The target is a HutD family protein from Enterobacterales.

Target sequence: MRRVFSLQSLPVSRWRNGGGETREIISFPPDAADFAWRASIATIACDGPFSTFNGVDRTITLLNGSPVLLHGATCEHRLLPEVPWAFAGEWALEASLQGNEPSQDFNVMTRRGEWRAQADVVTEAVVSEHGVAWVLAGKWHIAGDTRLDAQQGAWWVDHTTLLQPDSSDARLLFVRLTRVL

Starting minibinder: SMTQFRKVAQEFIRLLNERDGTNYSFSEDDAEDYFFEMLDRSELSDDDLEFLELLREYRERERQ

The two are predicted to dock like this:
Amino acid sequence: MRRVFSLQSLPVSRWRNGGGETREIISFPPDAADFAWRASIATIACDGPFSTFNGVDRTITLLNGSPVLLHGATCEHRLLPEVPWAFAGEWALEASLQGNEPSQDFNVMTRRGEWRAQADVVTEAVVSEHGVAWVLAGKWHIAGDTRLDAQQGAWWVDHTTLLQPDSSDARLLFVRLTRVL
Amino acid sequence: SMTQFRKVAQEFIRLLNERDGTNYSFSEDDAEDYFFEMLDRSELSDDDLEFLELLREYRERERQ
Repeated sequence: MRRVFSLQSLPVSRWRNGGGETREIISFPPDAADFAWRASIATIACDGPFSTFNGVDRTITLLNGSPVLLHGATCEHRLLPEVPWAFAGEWALEASLQGNEPSQDFNVMTRRGEWRAQADVVTEAVVSEHGVAWVLAGKWHIAGDTRLDAQQGAWWVDHTTLLQPDSSDARLLFVRLTRVL
Repeated sequence: SMTQFRKVAQEFIRLLNERDGTNYSFSEDDAEDYFFEMLDRSELSDDDLEFLELLREYRERERQ
């Protein structure tokens, strides 16, 4: 399974408190009551708590907007642009915007013991059997002739997929997904 | 410095060996055509074969 997506094509869920919105990329497996892994893009417009998820590992990457300070009893961490950060879904965290602009953040969640995610920002060609990718800069190709530009990404499962840069300024958020067996 | 083709080829070999329990090897000293010749195509999936065709095209673009 392999799909290309754009930001504007993603379904939007606005938060009940009006403090942000979430655009779902994929919840894997499709139509399952519980996800094994999922990816989304969140817009954080106000300070507030993160939801907790028992038995889930999370990776968050600031895409643009104000820096975000994540803080709680177990940690204090500042999200920097294009630097992925992994944390346990059980952690009770508060988000504080460090500026006046909403923050846009890329999120991957994996069921602990079933899937593992490793996120990197890359400038060279990459390949994996499972993954999620988001164009940070420049032009990219996926699976040969399909082009990805700004505000576009892809996800794939059980389908060896090549992503390759097509400009000198190319940067990609590449999230490698691996089954834990 | 290794070409992008060789980097992708080595990563694909690593994925095959891990997934299938094979012991393929592709080093800096191996000719690029050897990569395609050493693989047992009868043991590869249709998706793997499609990937190999894309990788042939990638190598051709890099050589230009």

Every structure and binding outcome described here is computed, and none has been measured.

The first variant makes the swap Y58→S in the binder's third helix, where the tyrosine rests against the target's A125 and Q164. Predicted binding is weaker, so the starting design remains the current lead. No reliable bound arrangement emerges, perhaps because serine is too small to cover the surface that the ring did.

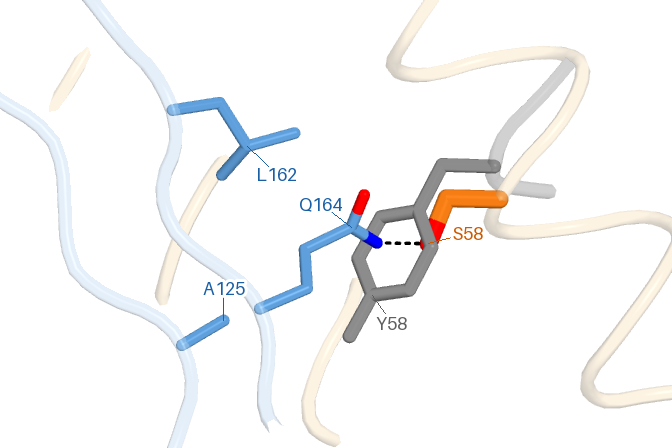
Y58→S beside target A125, L162 and Q164, with the old side chain gray, the new one orange and target residues blue. Each close-up shows one of several predicted models, with close polar atoms joined by dashes; only those that persist from model to model count as bonds in the text.

Next, F12→A is paired with R61→Y. In the binder's first helix, F12 lies against target T160, while R61 in the third only grazes target Q164. The pair ranks lower, and its placement on the target is uncertain. Losing the phenylalanine contact is a plausible cause, but either swap could be responsible.

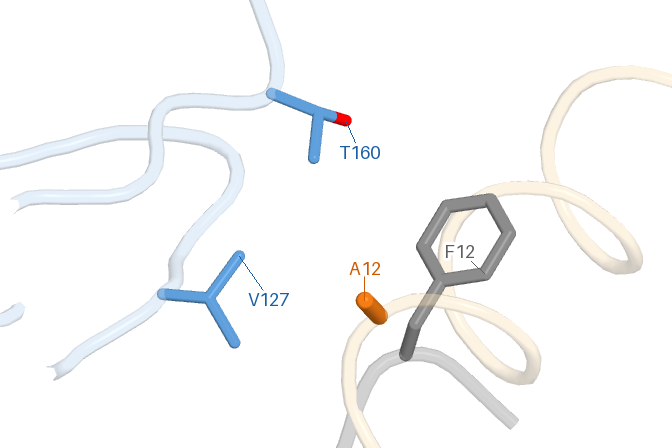
F12→A with target V127 and T160.

E57→Q removes a charge from a third-helix residue that has no consistent contact with the target. The ranking hardly moves, and the swap is not kept. Glutamine finds no lasting partner either, suggesting that this position contributes little to the interface.

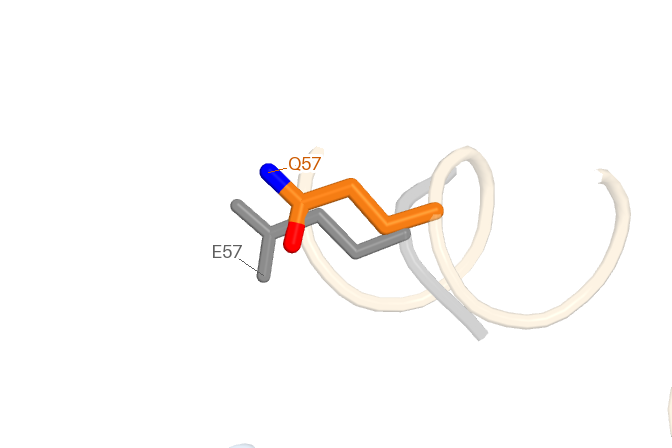
E57→Q, with no target residue near enough to draw.

In the binder's second helix, M38→Q replaces a methionine that does not steadily touch the target. Predicted binding is about the same, and the current lead stays. The more polar glutamine also sits clear of the interface, which probably explains the result.

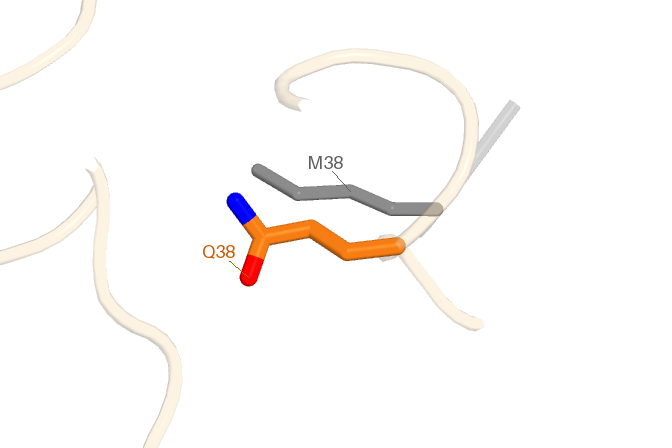
M38→Q, with no target residue within drawing range.

Y58→K puts a flexible, positively charged side chain in place of the ring that meets target A125 and Q164. This variant ranks lower and cannot be placed on the target with confidence. Lysine is long, but it apparently cannot stand in for a flat aromatic face.

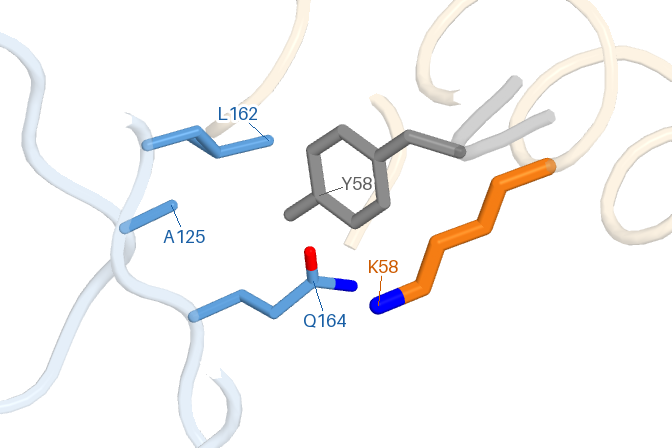
Y58→K laid onto the earlier design's pose, near target A125, L162 and Q164.

D47→N turns an acid into an amide in the third helix, where the aspartate leans on target H159. Predicted binding is much stronger, and this variant becomes the current lead. N47 keeps that packing and adds hydrogen bonds to target H159 and the backbone of D158. Elsewhere, binder D48 gains a hydrogen bond to target T160, binder E50 forms a salt bridge with target R2, and binder L15 reaches target E129, although binder E11 leaves target V127. The amide can donate hydrogen bonds, and removing a negative charge near target D158 may also ease repulsion.

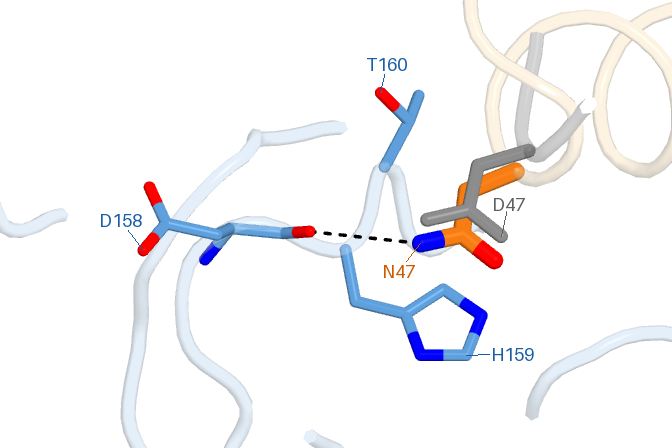
D47→N with target D158, H159 and T160.

Q4→R and F51→W are applied together. Binder Q4 packs against target E124 and hydrogen-bonds to it and to the A125 backbone, while binder F51 nestles among target V127, T160 and L162. The variant ranks far lower, with no dependable complex. Both replacements are bulkier and could crowd the interface, but this pairing cannot separate their effects.

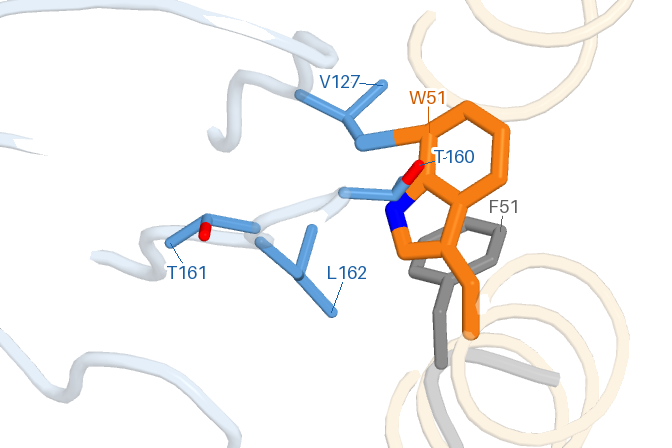
F51→W with target V127, T160, T161 and L162.

F51→Y adds a hydroxyl to the ring that contacts target V127, T160 and L162. Predicted binding is much weaker, and the binder has no well-defined position. The likely difficulty is fitting an extra polar group into a largely nonpolar patch, where it may lose water without gaining a hydrogen-bond partner.

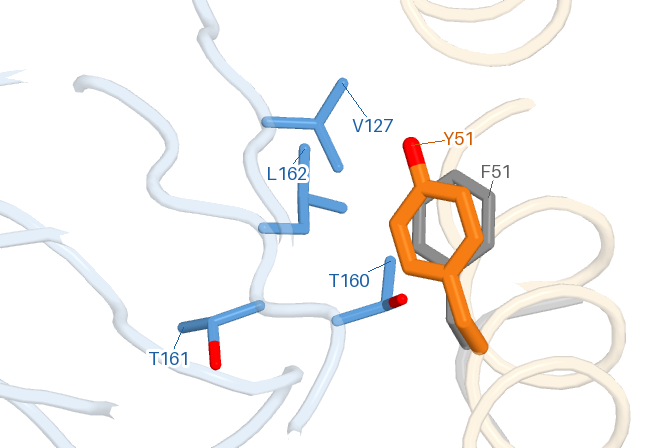
F51→Y among target V127, T160, T161 and L162.

In the first helix, L15→K replaces a leucine lying against target S128 and E129. It ranks far below the current lead and yields no trustworthy bound structure. Lysine might seem a natural partner for that glutamate, but the result suggests that leucine's nonpolar packing is worth more than a possible charge pair.

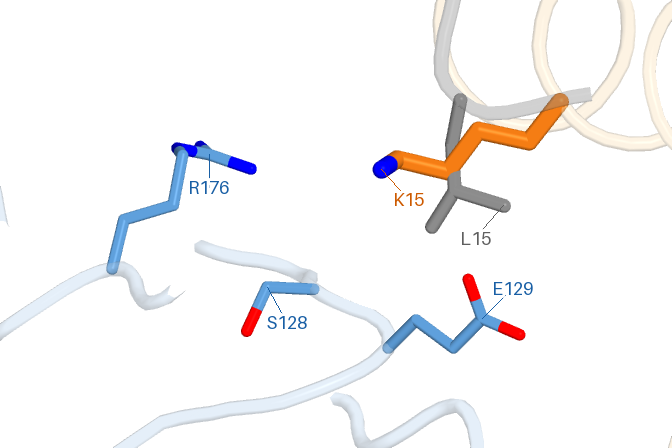
L15→K near target S128, E129 and R176.

F51→W now appears alone, enlarging the ring that sits on target V127, T160 and L162. Predicted binding is far weaker, with no convincing docked arrangement. Tryptophan is therefore harmful without any change at binder Q4, probably because it is too large for the space.

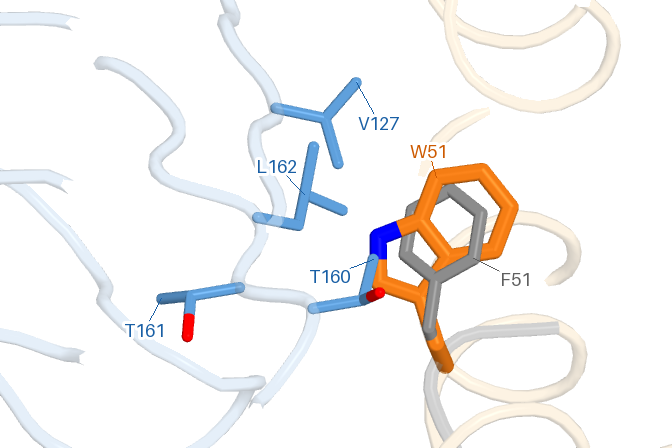
F51→W beside target V127, T160, T161 and L162.

Y58→F removes the hydroxyl from the ring touching target A125 and Q164. The variant ranks higher and takes over as the current lead. F58 packs against the same residues, while binder E50 loses a hydrogen bond to target H159. Taken with the serine and lysine results, this suggests that the ring does the useful work and that the patch prefers it without a polar tip.

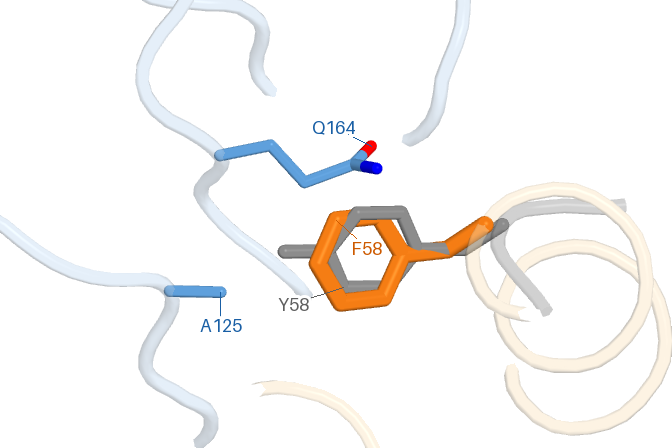
Y58→F with target A125 and Q164.

Q4→S and F51→L shrink two binder side chains. Q4 touches target E124 and hydrogen-bonds to the A125 backbone, and F51 covers target V127, T160 and L162. Predicted binding is essentially unchanged, so neither swap is carried forward. S4 only brushes its neighbors, and L51 keeps target T160 and L162 but not V127, which binder E11 and L15 now contact. Binder D48 loses its bond to target T160, and binder F58 leaves target Q164. Leucine may be tolerated because it is nonpolar and needs no extra room.

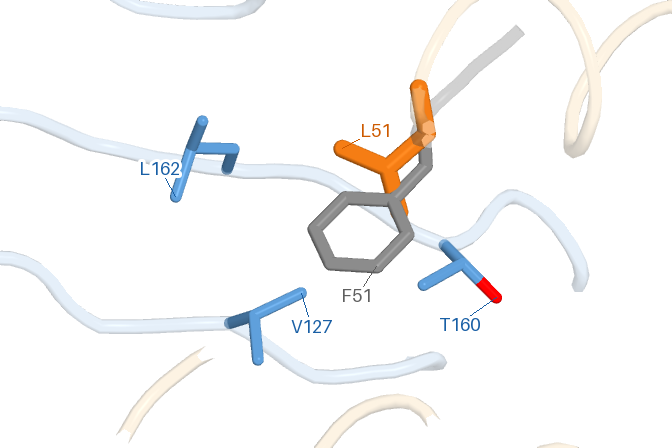
F51→L with target V127, T160 and L162.

Another variant combines F51→Y, at the contact with target V127, T160 and L162, and L54→K, where leucine lies against target A143 and G144. It ranks much lower, and no clear binding geometry appears. Tyrosine at 51 is already damaging alone, so little can be concluded about the lysine.

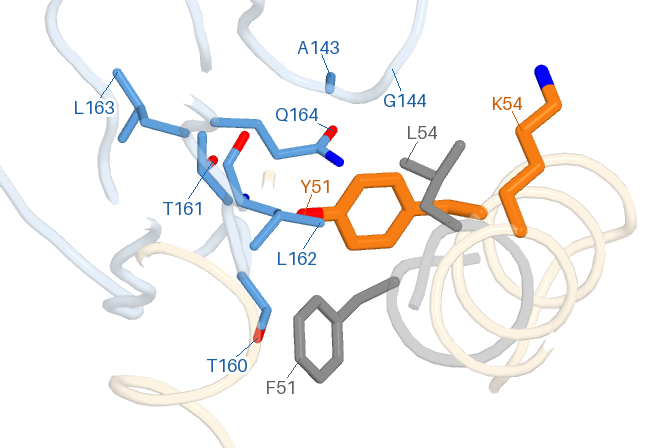
F51→Y and L54→K laid onto the earlier design's pose, with target A143, G144, T160, T161, L162, L163 and Q164.

N47→S comes with L54→D. Binder N47 hydrogen-bonds to target H159 and the D158 backbone, while binder L54 touches target A143 and G144. Predicted binding is stronger, and both swaps enter the current lead. S47 packs against target H159 and hydrogen-bonds to the T160 backbone, and D54 retains the contact with target A143. Hydrogen bonds also form from binder E50 to target H159 and from binder R61 to target Q164. The third helix may sit more favorably, though neither swap can take the credit alone.

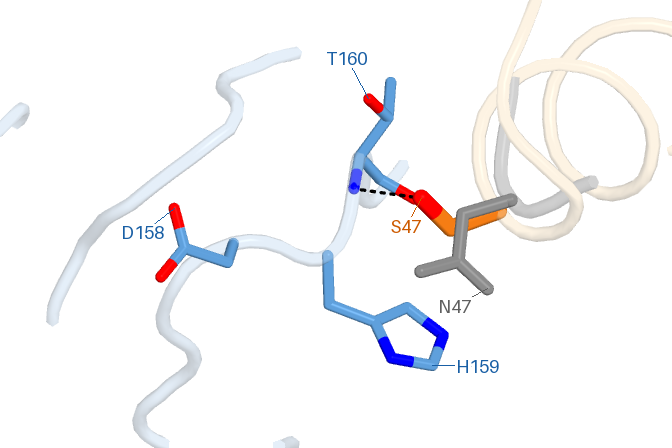
N47→S with target D158, H159 and T160.

D48→N neutralizes the binder aspartate that hydrogen-bonds to target T160. The result is much weaker predicted binding. N48 scarcely reaches that threonine, binder S47 and Q4 lose their bonds to the target backbone, and binder R14 comes close to the like-charged target R176. The carboxylate seems to anchor a wider network, which would explain why the acid-to-amide swap that helps at 47 hurts next door.

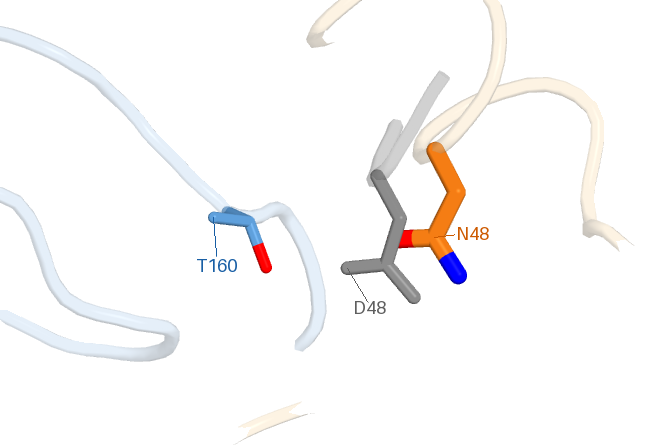
D48→N beside target T160.

D54→N makes the same chemical change at the residue resting on target A143. The variant ranks about level with the current lead and is not adopted. N54 keeps the contact, so a negative charge appears unnecessary here.

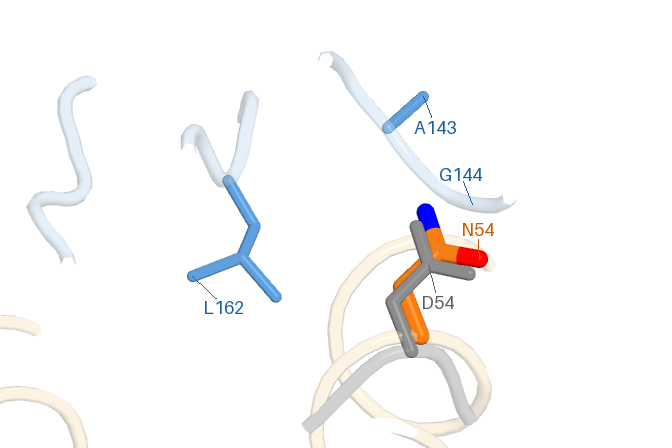
D54→N with target A143, G144 and L162.

D54→A trims the side chain touching target A143 to a methyl group. Predicted binding holds roughly steady, and aspartate stays. A54 makes only glancing contact with target A143, G144, L162 and Q164, and binder R61 loses its bond to target Q164. Neither that bond nor close packing at 54 seems essential.

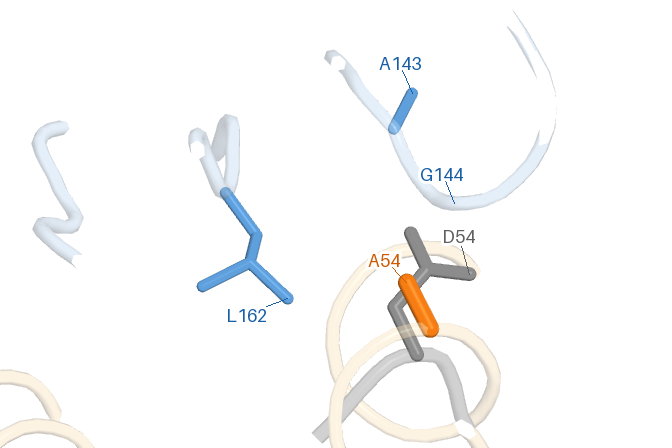
D54→A near target A143, G144 and L162.

D54→S places a small hydroxyl-bearing side chain where aspartate meets target A143. This variant ranks far lower. S54 skims the same target residues as alanine does, so the contacts do not explain the drop.

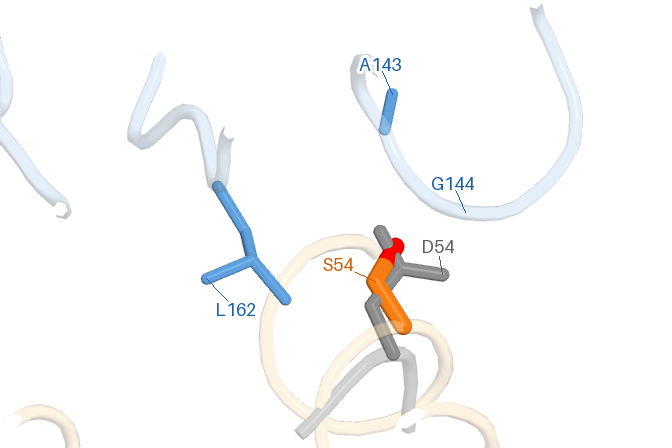
D54→S beside target A143, G144 and L162.

The best design overall is the one produced by N47→S with L54→D. It differs from the start by D47→S, L54→D and Y58→F, ranks far higher, and has a confidently predicted interface.

Final sequence: SMTQFRKVAQEFIRLLNERDGTNYSFSEDDAEDYFFEMLDRSELSDSDLEFLEDLREFRERERQ

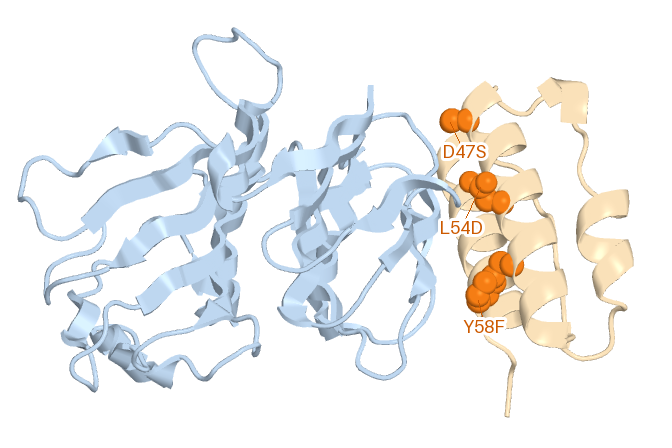
The whole final complex, with the target pale blue, the binder pale orange and side chains that differ from the start as orange spheres.

The predictions favor a binder whose first and third helices present a nonpolar center. At binder position 51, phenylalanine suits target V127, T160 and L162, and leucine is tolerated alongside Q4→S. Position 58 does best with phenylalanine against target A125 and Q164, and position 15 prefers leucine to lysine. Binder V8 and F12 add packing, though neither is tested alone.

Around that center, the models favor a neutral hydrogen-bonding residue at binder position 47, serine or asparagine, and aspartate at 48, together engaging the target's D158–T160 loop. Binder K7, E11, R19 and E50 form modelled salt bridges with target E124, R176, E129 and R2, respectively, but their importance is untested. Binder position 54 accepts aspartate, asparagine or alanine. The choices predicted to weaken binding are tyrosine or tryptophan at 51, serine or lysine at 58, lysine at 15, aspartate at 47, asparagine at 48 and serine at 54.